# Designing a minibinder against Pseudomonas SmpA

The target is the cell envelope protein SmpA from Pseudomonas.

Target sequence: MNIPLLALLVGFSTVAGCTSYAEIYRDQPLFANVENGMSKDQVQQIGGKPLSISERTVEPGSCFDYLLTQAEHKHTYSVSFDSYGKVDHTGFMTCAEWSHAQKKAREPSSGGGGGGY

Starting binder sequence: GLSEEELEELYEQAIEVLMEFYEENKDSFRGEMDMLLKQQEEVFKFLESKGKSDQELLQFVQHYSMFDIMEEVERRLQ

Predicted starting complex, target first:
Amino acid sequence: MNIPLLALLVGFSTVAGCTSYAEIYRDQPLFANVENGMSKDQVQQIGGKPLSISERTVEPGSCFDYLLTQAEHKHTYSVSFDSYGKVDHTGFMTCAEWSHAQKKAREPSSGGGGGGY
Amino acid sequence: GLSEEELEELYEQAIEVLMEFYEENKDSFRGEMDMLLKQQEEVFKFLESKGKSDQELLQFVQHYSMFDIMEEVERRLQ
């Protein structure tokens, strides 16, 4: 009976299949440990001083910019805070890109021609 | 930080780097987000080869968003 050997093979096969952002940066503290609802102090204890801090433009609040490095990989990472100073978004983008995405999502539709007489 | 003149020089050089990178790797991209990820990494490698700090890397991509950079690369490649 080789039940222990079979269990080992199943465990290893799940790791070999991933090449996404999450796989590359999974051990980076900001990605692994920051959760929605955390304070600015908690985030800085996790990831240190941000490279840039900005005020949000679409909704009140603030946003931290970081660079994550994992081996030869490097990427922007942002941690966005609501008006209560609590994390409400994280992503592999800059604060400016996040703000631009929110602004684009709020643009009015150009296709309003159905209202006739 | 980077001056406007330095930003413009680096921008033109980064576009050339990415045009070559795209041609060398176009068959290996797994969609638009994978392409964005890998192209940004290549821009950062280029900037680091020029001795730029993490602060300057961030300044560069804040000034020339990766969406704008990729759009210009696509435009030049047709």
């Amino acid at each position: 009976m080789n039940i222990p050997l079979l269990a080992l093979l199943v465990g290893f096969s799940t790791v070999a299949g991933c090449t996404s952002y999450a796989e590359i940066y999974r051990d980076q503290p900001l990605f692994a440990n920051v959760e929605n609802g955390m304070s600015k102090d908690q985030v800085q204890q996790i990831g240190g001083k941000p490279l840039s801090i900005s005020e949000r433009t679409v909704e009140p609040g603030s946003c931290f910019d970081y660079l994550l490095t994992q081996a030869e990989h490097k990427h922007t990472y942002s941690v966005s805070f609501d008006s209560y100073g609590k994390v409400d978004h994280t992503g592999f983008m800059t604060c400016a890109e996040w703000s631009h995405a929110q602004k684009k999502a709020r643009e009015p539709s150009s296709g309003g021609g159905g209202g006739g007489y | 930080g980077l001056s406007e003149e330095e930003l413009e020089e680096l921008y033109e050089q980064a576009i050339e780097v990415l045009m070559e990178f795209y041609e060398e790797n176009k068959d290996s991209f797994r969609g638009e987000m994978d392409m964005l990820l890998k192209q940004q990494e290549e821009v950062f490698k280029f900037l680091e080869s020029k001795g730029k700090s993490d602060q300057e890397l961030l300044q560069f991509v804040q000034h020339y968003s990766m969406f704008d950079i990729m759009e210009e690369v696509e435009r030049r490649l047709q």

All structures and outcomes here are computed predictions, and none has been checked by experiment.

## Design 1

Problem: Is A14→V + E41→D an upgrade on the starting binder, the first baseline?

Solution: No, it is predicted to be more of a sidegrade, and the baseline stays. In binder helix 2, the shorter D41 keeps glutamate's hydrogen bond and packing with target H73 and adds a bond to the target's K74 backbone. The pose shifts. Position 14, in helix 1, makes no lasting target contact either way.

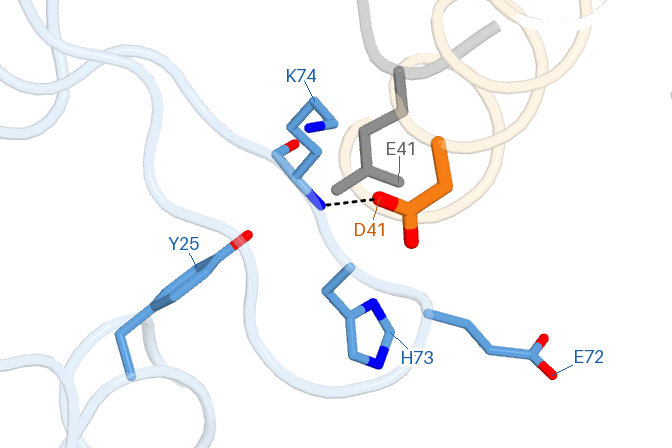
E41→D, with the old side chain in gray, the new in orange, and target Y25, E72, H73 and K74 in blue. In every panel, a dashed line is a polar contact in that particular model; the text counts only contacts that most of the models share.

## Design 2

Problem: If I introduce E48→W, does binding go down?

Solution: Yes, predicted binding drops sharply. E48, in helix 2, forms a salt bridge with target K74, which a bulky, neutral tryptophan cannot do. That loss may be the cause, but the variant cannot be placed reliably, so its contacts are unknown.

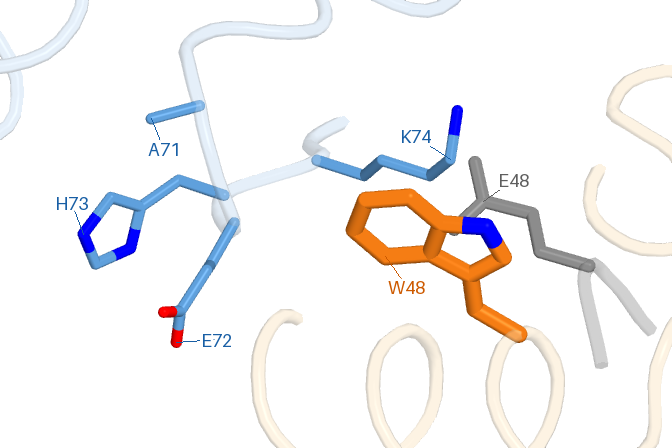
E48→W beside target A71, E72, H73 and K74.

## Design 3

Problem: Is F44→Y tolerated without loss of affinity?

Solution: No, much of the predicted affinity is lost. F44, in helix 2, rests against target L67 and K74. With tyrosine, the pose shifts and the ring trades L67 for target H75. The added hydroxyl probably suits the nonpolar surface around L67 poorly.

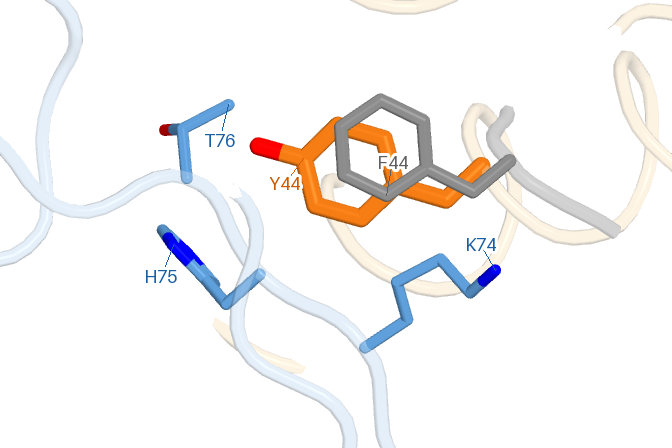
F44→Y near target K74, H75 and T76, with the old binder overlaid on the new pose.

## Design 4

Problem: What would you expect if F44→Y + Q55→E were applied to the binder?

Solution: Expect much weaker binding. The binder moves, and Y44 lies against target H75 instead of L67 and K74. In helix 3, Q55 sits against target L51, which E55 only grazes. Since Y44 fares badly alone, this says little about E55.

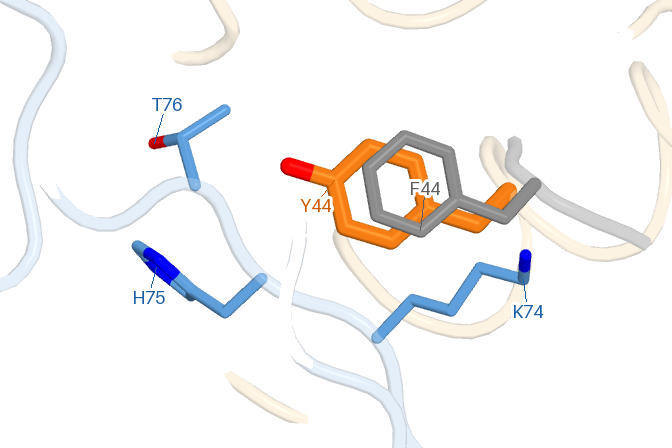
F44→Y with target K74, H75 and T76, the old binder superimposed on the new pose.

## Design 5

Problem: Explain briefly how L37→V + E41→D + F46→Y changes binding.

Solution: It boosts predicted binding, and this design becomes the baseline. All three sites lie in helix 2. V37 keeps leucine's contact with target Y21 and adds I24, D41 again bonds to the target's K74 backbone, and position 46 stays off the interface. Binder Q40 and Q62 gain packing against target H75 and T94, respectively. This design alone cannot show which substitution helps.

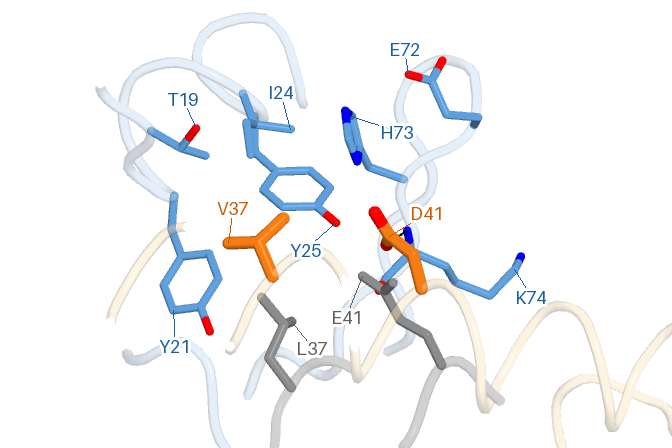
E41→D and L37→V among target Y21, I24, H73 and K74.

## Design 6

Problem: Would the D41→E variant bind more weakly than the new baseline, or more strongly?

Solution: More weakly, the prediction says. E41 keeps the hydrogen bond to target H73 but loses the packing there and the bond to the K74 backbone. The contacts with target I24 and T94 also go. This reversal isolates a benefit of aspartate in this background, probably because its shorter reach places the carboxylate better.

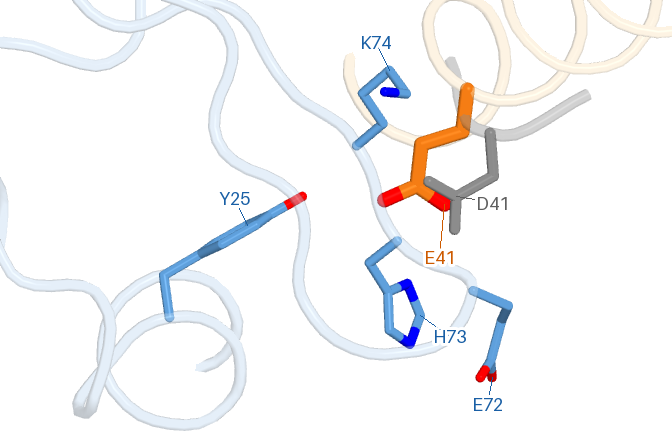
D41→E beside target Y25, E72, H73 and K74.

## Design 7

Problem: Is F44→D an upgrade?

Solution: No, it is a large predicted downgrade. The baseline's F44 leans on target K74, which D44 hardly reaches. Binder D41 and L57 also lose contacts with that lysine. Despite the nearby positive charge, the site appears to need a broad nonpolar side chain.

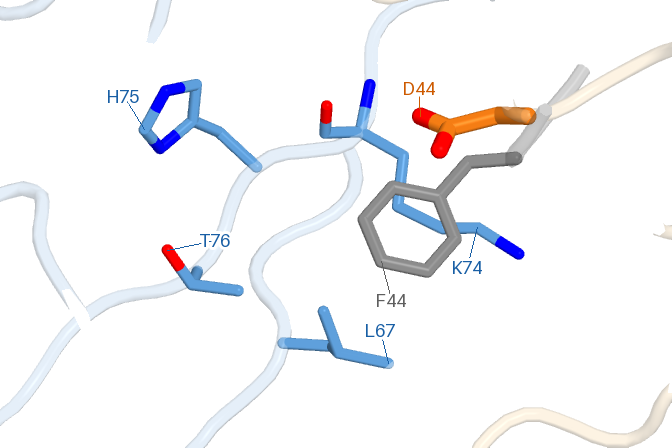
F44→D with target L67, K74, H75 and T76.

## Design 8

Problem: If I introduce G31→D + L36→Y, does binding go down?

Solution: No, predicted binding goes up, making this the baseline. G31, in a binder loop, has no steady partner, whereas D31 hydrogen-bonds to the side chain and backbone of target T19. In helix 2, L36 skims target Y21, and Y36 skims both Y21 and H75. Binder V37 trades target Y21 for H73. The T19 bonds may explain the gain, but neither substitution is tried alone.

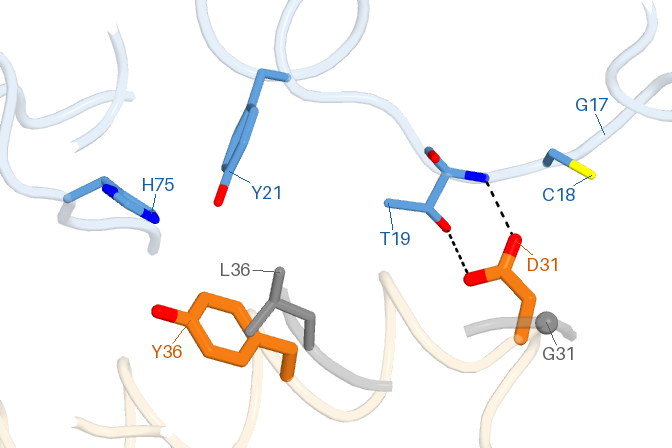
L36→Y and G31→D near target T19, Y21 and H75.

## Design 9

Problem: Is D41→E + Q62→R tolerated without loss of affinity?

Solution: No, modelled affinity falls steeply. E41 gains a hydrogen bond to target Y25 but loses the one to the K74 backbone. In helix 3, R62 replaces glutamine's packing against target T94 with a bond to S52 and a salt bridge to D65. The pose shifts, and binder D31 and M33 leave target T19. The new polar contacts apparently fail to offset these losses.

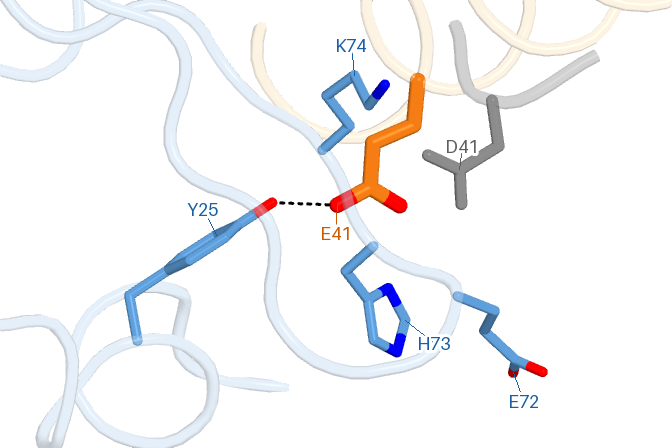
D41→E among target Y25, E72, H73 and K74.

## Design 10

Problem: What would you expect from D34→T + Y36→Q?

Solution: Expect far weaker binding. In helix 2, T34 gives up aspartate's contact with target T19, while Q36 still brushes target Y21 but no longer H75. The binder moves, and its D31 and M33 also lose T19. Releasing that patch may matter, though the two substitutions cannot be separated.

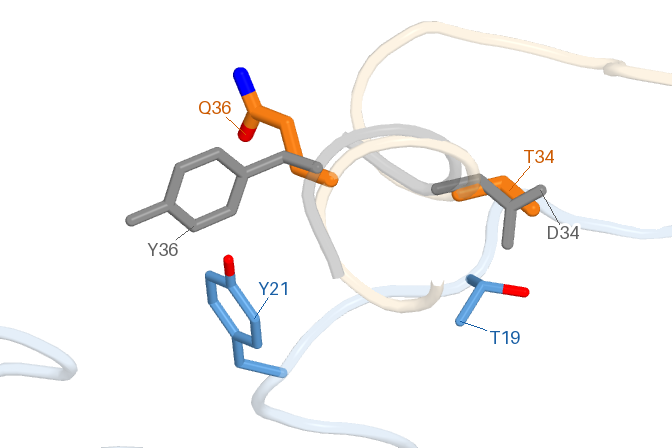
Y36→Q and D34→T near target T19 and Y21, with the old binder overlaid on the new pose.

## Design 11

Problem: Explain briefly how K52→F changes binding.

Solution: It severely erodes predicted binding. Neither side chain at this binder loop position holds a target contact, so direct contacts do not explain the result. The pose shifts and binder D31 loses its bonds to target T19, suggesting an indirect effect.

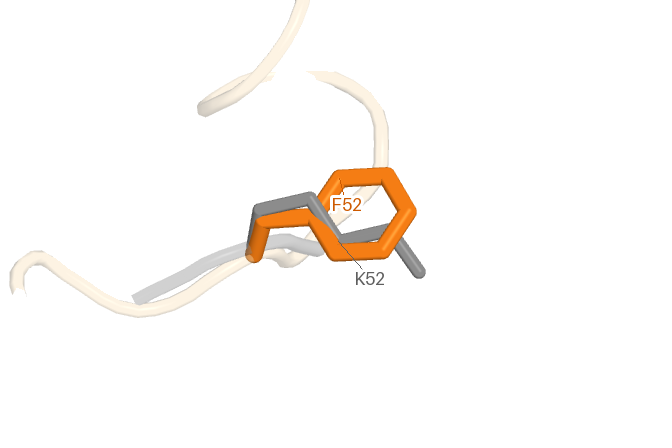
K52→F, with the old binder overlaid on the new pose and no target residue near enough to draw.

## Design 12

Problem: Would the D54→Y variant bind more weakly than the baseline, or more strongly?

Solution: Much more weakly, by prediction. In helix 3, both side chains pack against target L51 and L67. Tyrosine also touches target K74 but cannot replace aspartate's salt bridge to it, and the pose shifts. Charge pairing seems more valuable here than bulk.

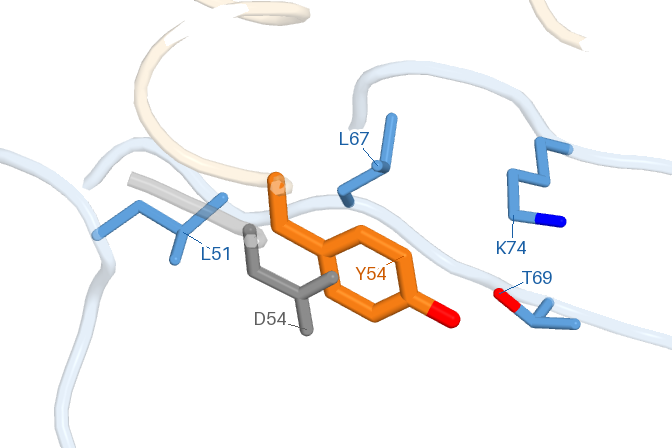
D54→Y with target L51, L67, T69 and K74.

## Design 13

Problem: Is V37→L an upgrade?

Solution: Yes, it is a predicted upgrade and becomes the baseline. V37 touches target I24 and H73. In a shifted pose, the restored leucine nestles against target Y21, H75 and F92, and its backbone bonds to H75. Its extra length probably suits this aromatic patch. Binder Y36 now engages target E97, and binder Q40 bonds to the target's T76 backbone. The gain comes even though binder D31 and M33 lose target T19.

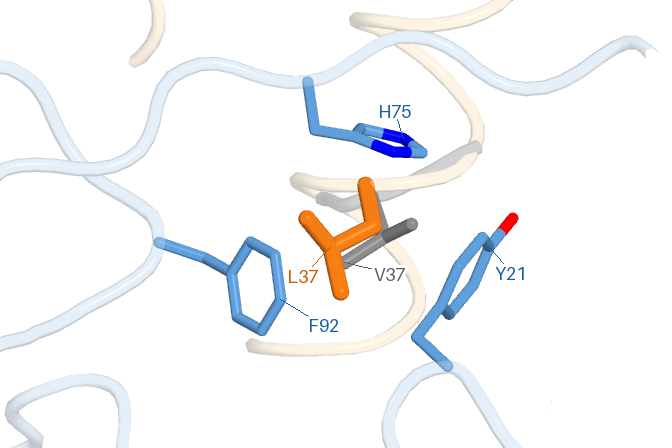
V37→L among target Y21, H75 and F92, with the old binder overlaid on the new pose.

## Design 14

Problem: If I introduce D41→Q + L57→S, does binding go down?

Solution: Yes, computed binding drops a long way. D41 now hydrogen-bonds to target Y21, H73, H75 and the K74 backbone. The longer, neutral Q41 bonds only to the backbone of target E72 and K74. In helix 3, L57 lightly touches target L67 and K74, and S57 only L67. The thinner bond network is a plausible cause, though serine may contribute.

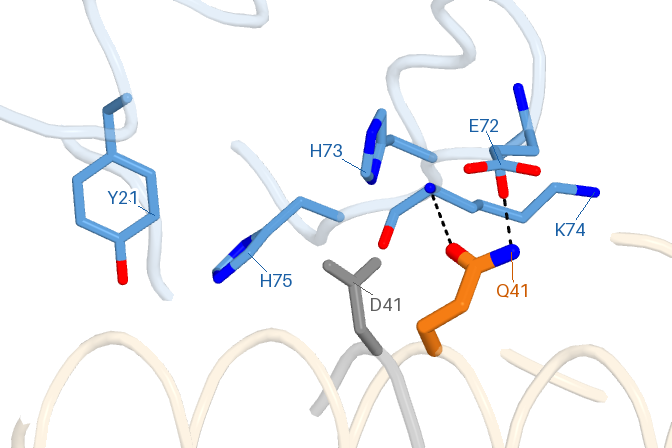
D41→Q with target Y21, E72, H73, K74 and H75.

## Design 15

Problem: Is Y36→N + L58→F tolerated without loss of affinity?

Solution: No, the predicted loss is large. N36 gives up tyrosine's hydrogen bond and packing with target E97. In helix 3, F58 keeps leucine's contacts with target L51 and D65 and adds S52 and T94. However, the pose shifts and binder L37 leaves target H75 and F92. Either the missing tyrosine or the added bulk could be responsible.

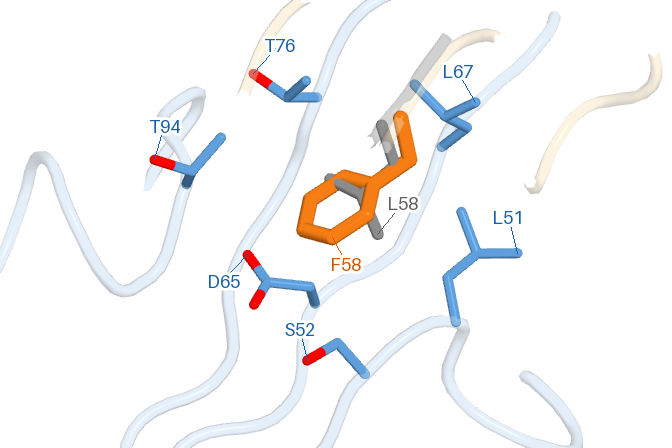
L58→F near target L51, S52, D65 and T94.

## Design 16

Problem: What would you expect if F44→A were applied?

Solution: Expect much weaker binding. F44 now spans target L67, K74, H75 and T76, while alanine's methyl group scarcely meets K74. Binder D41 also loses its bond to target H75. Removing the ring probably leaves a gap in the interface.

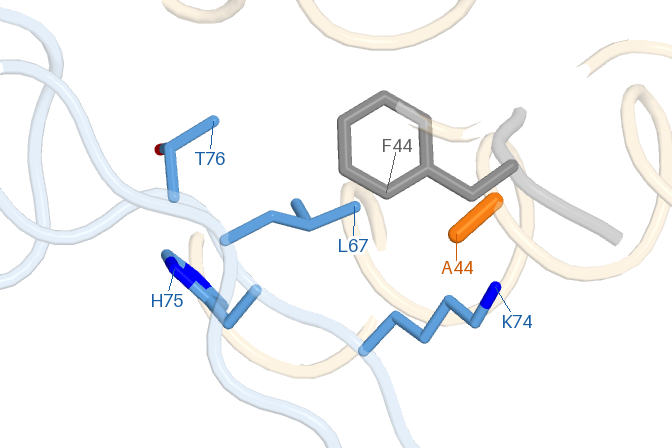
F44→A beside target L67, K74, H75 and T76.

## Design 17

Problem: Explain briefly how E32→K changes binding.

Solution: It erodes predicted binding. Neither residue at this helix 2 position contacts the target steadily, so the charge reversal presumably acts indirectly. In the altered pose, binder R30 pairs with target E23, and binder D31 and M33 regain target T19. Meanwhile, binder Y36 loses target E97 and binder L37 loses its backbone bond to target H75, apparently a poor exchange.

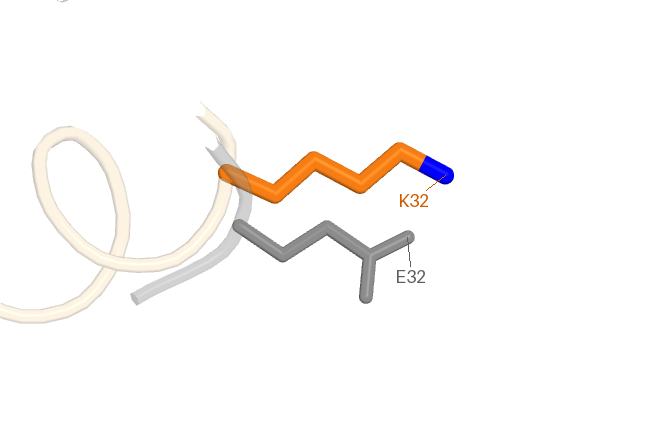
E32→K, with the old binder superimposed on the new pose and no target residue close enough to show.

## What SmpA wants from a binder

The best overall is design 13, predicted to bind far better than the starting binder, with a confidently modelled interface. It carries G31→D + L36→Y + E41→D + F46→Y, and position 37 is leucine again.

Final sequence: GLSEEELEELYEQAIEVLMEFYEENKDSFRDEMDMYLKQQDEVFKYLESKGKSDQELLQFVQHYSMFDIMEEVERRLQ

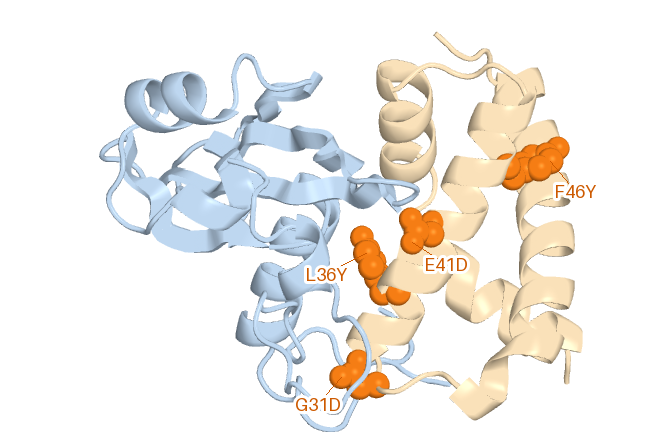
The final complex, with the target pale blue, the binder pale orange and side chains that differ from the start as orange spheres.

The predictions favor an interface carried mainly by binder helices 2 and 3. On helix 2, they favor phenylalanine at 44, covering target L67 and K74 through T76. Tyrosine, aspartate and alanine all do much worse there. At 41, they favor a short carboxylate that bonds to target Y21, H73, H75 and the K74 backbone, although its advantage does not show in design 1. With D31 and Y36 present, leucine is preferred to valine at 37. In the resulting pose, binder Y36 meets target E97 and binder Q40 bonds to target T76.

The predictions also favor acidic side chains at binder positions 48 and 54, both paired with target K74. The best design keeps L58 against target L51 and D65, and Q55 and Q62 bonded to the target's L51 backbone and S52, though none of these three is varied alone.

The changes to avoid are those that replace the F44 ring, lengthen D41 or swap either partner in the K74 salt bridges for an aromatic residue. Substitutions at binder E32 and K52 also call for care, since positions without target contacts can still alter the modelled pose and lower predicted binding.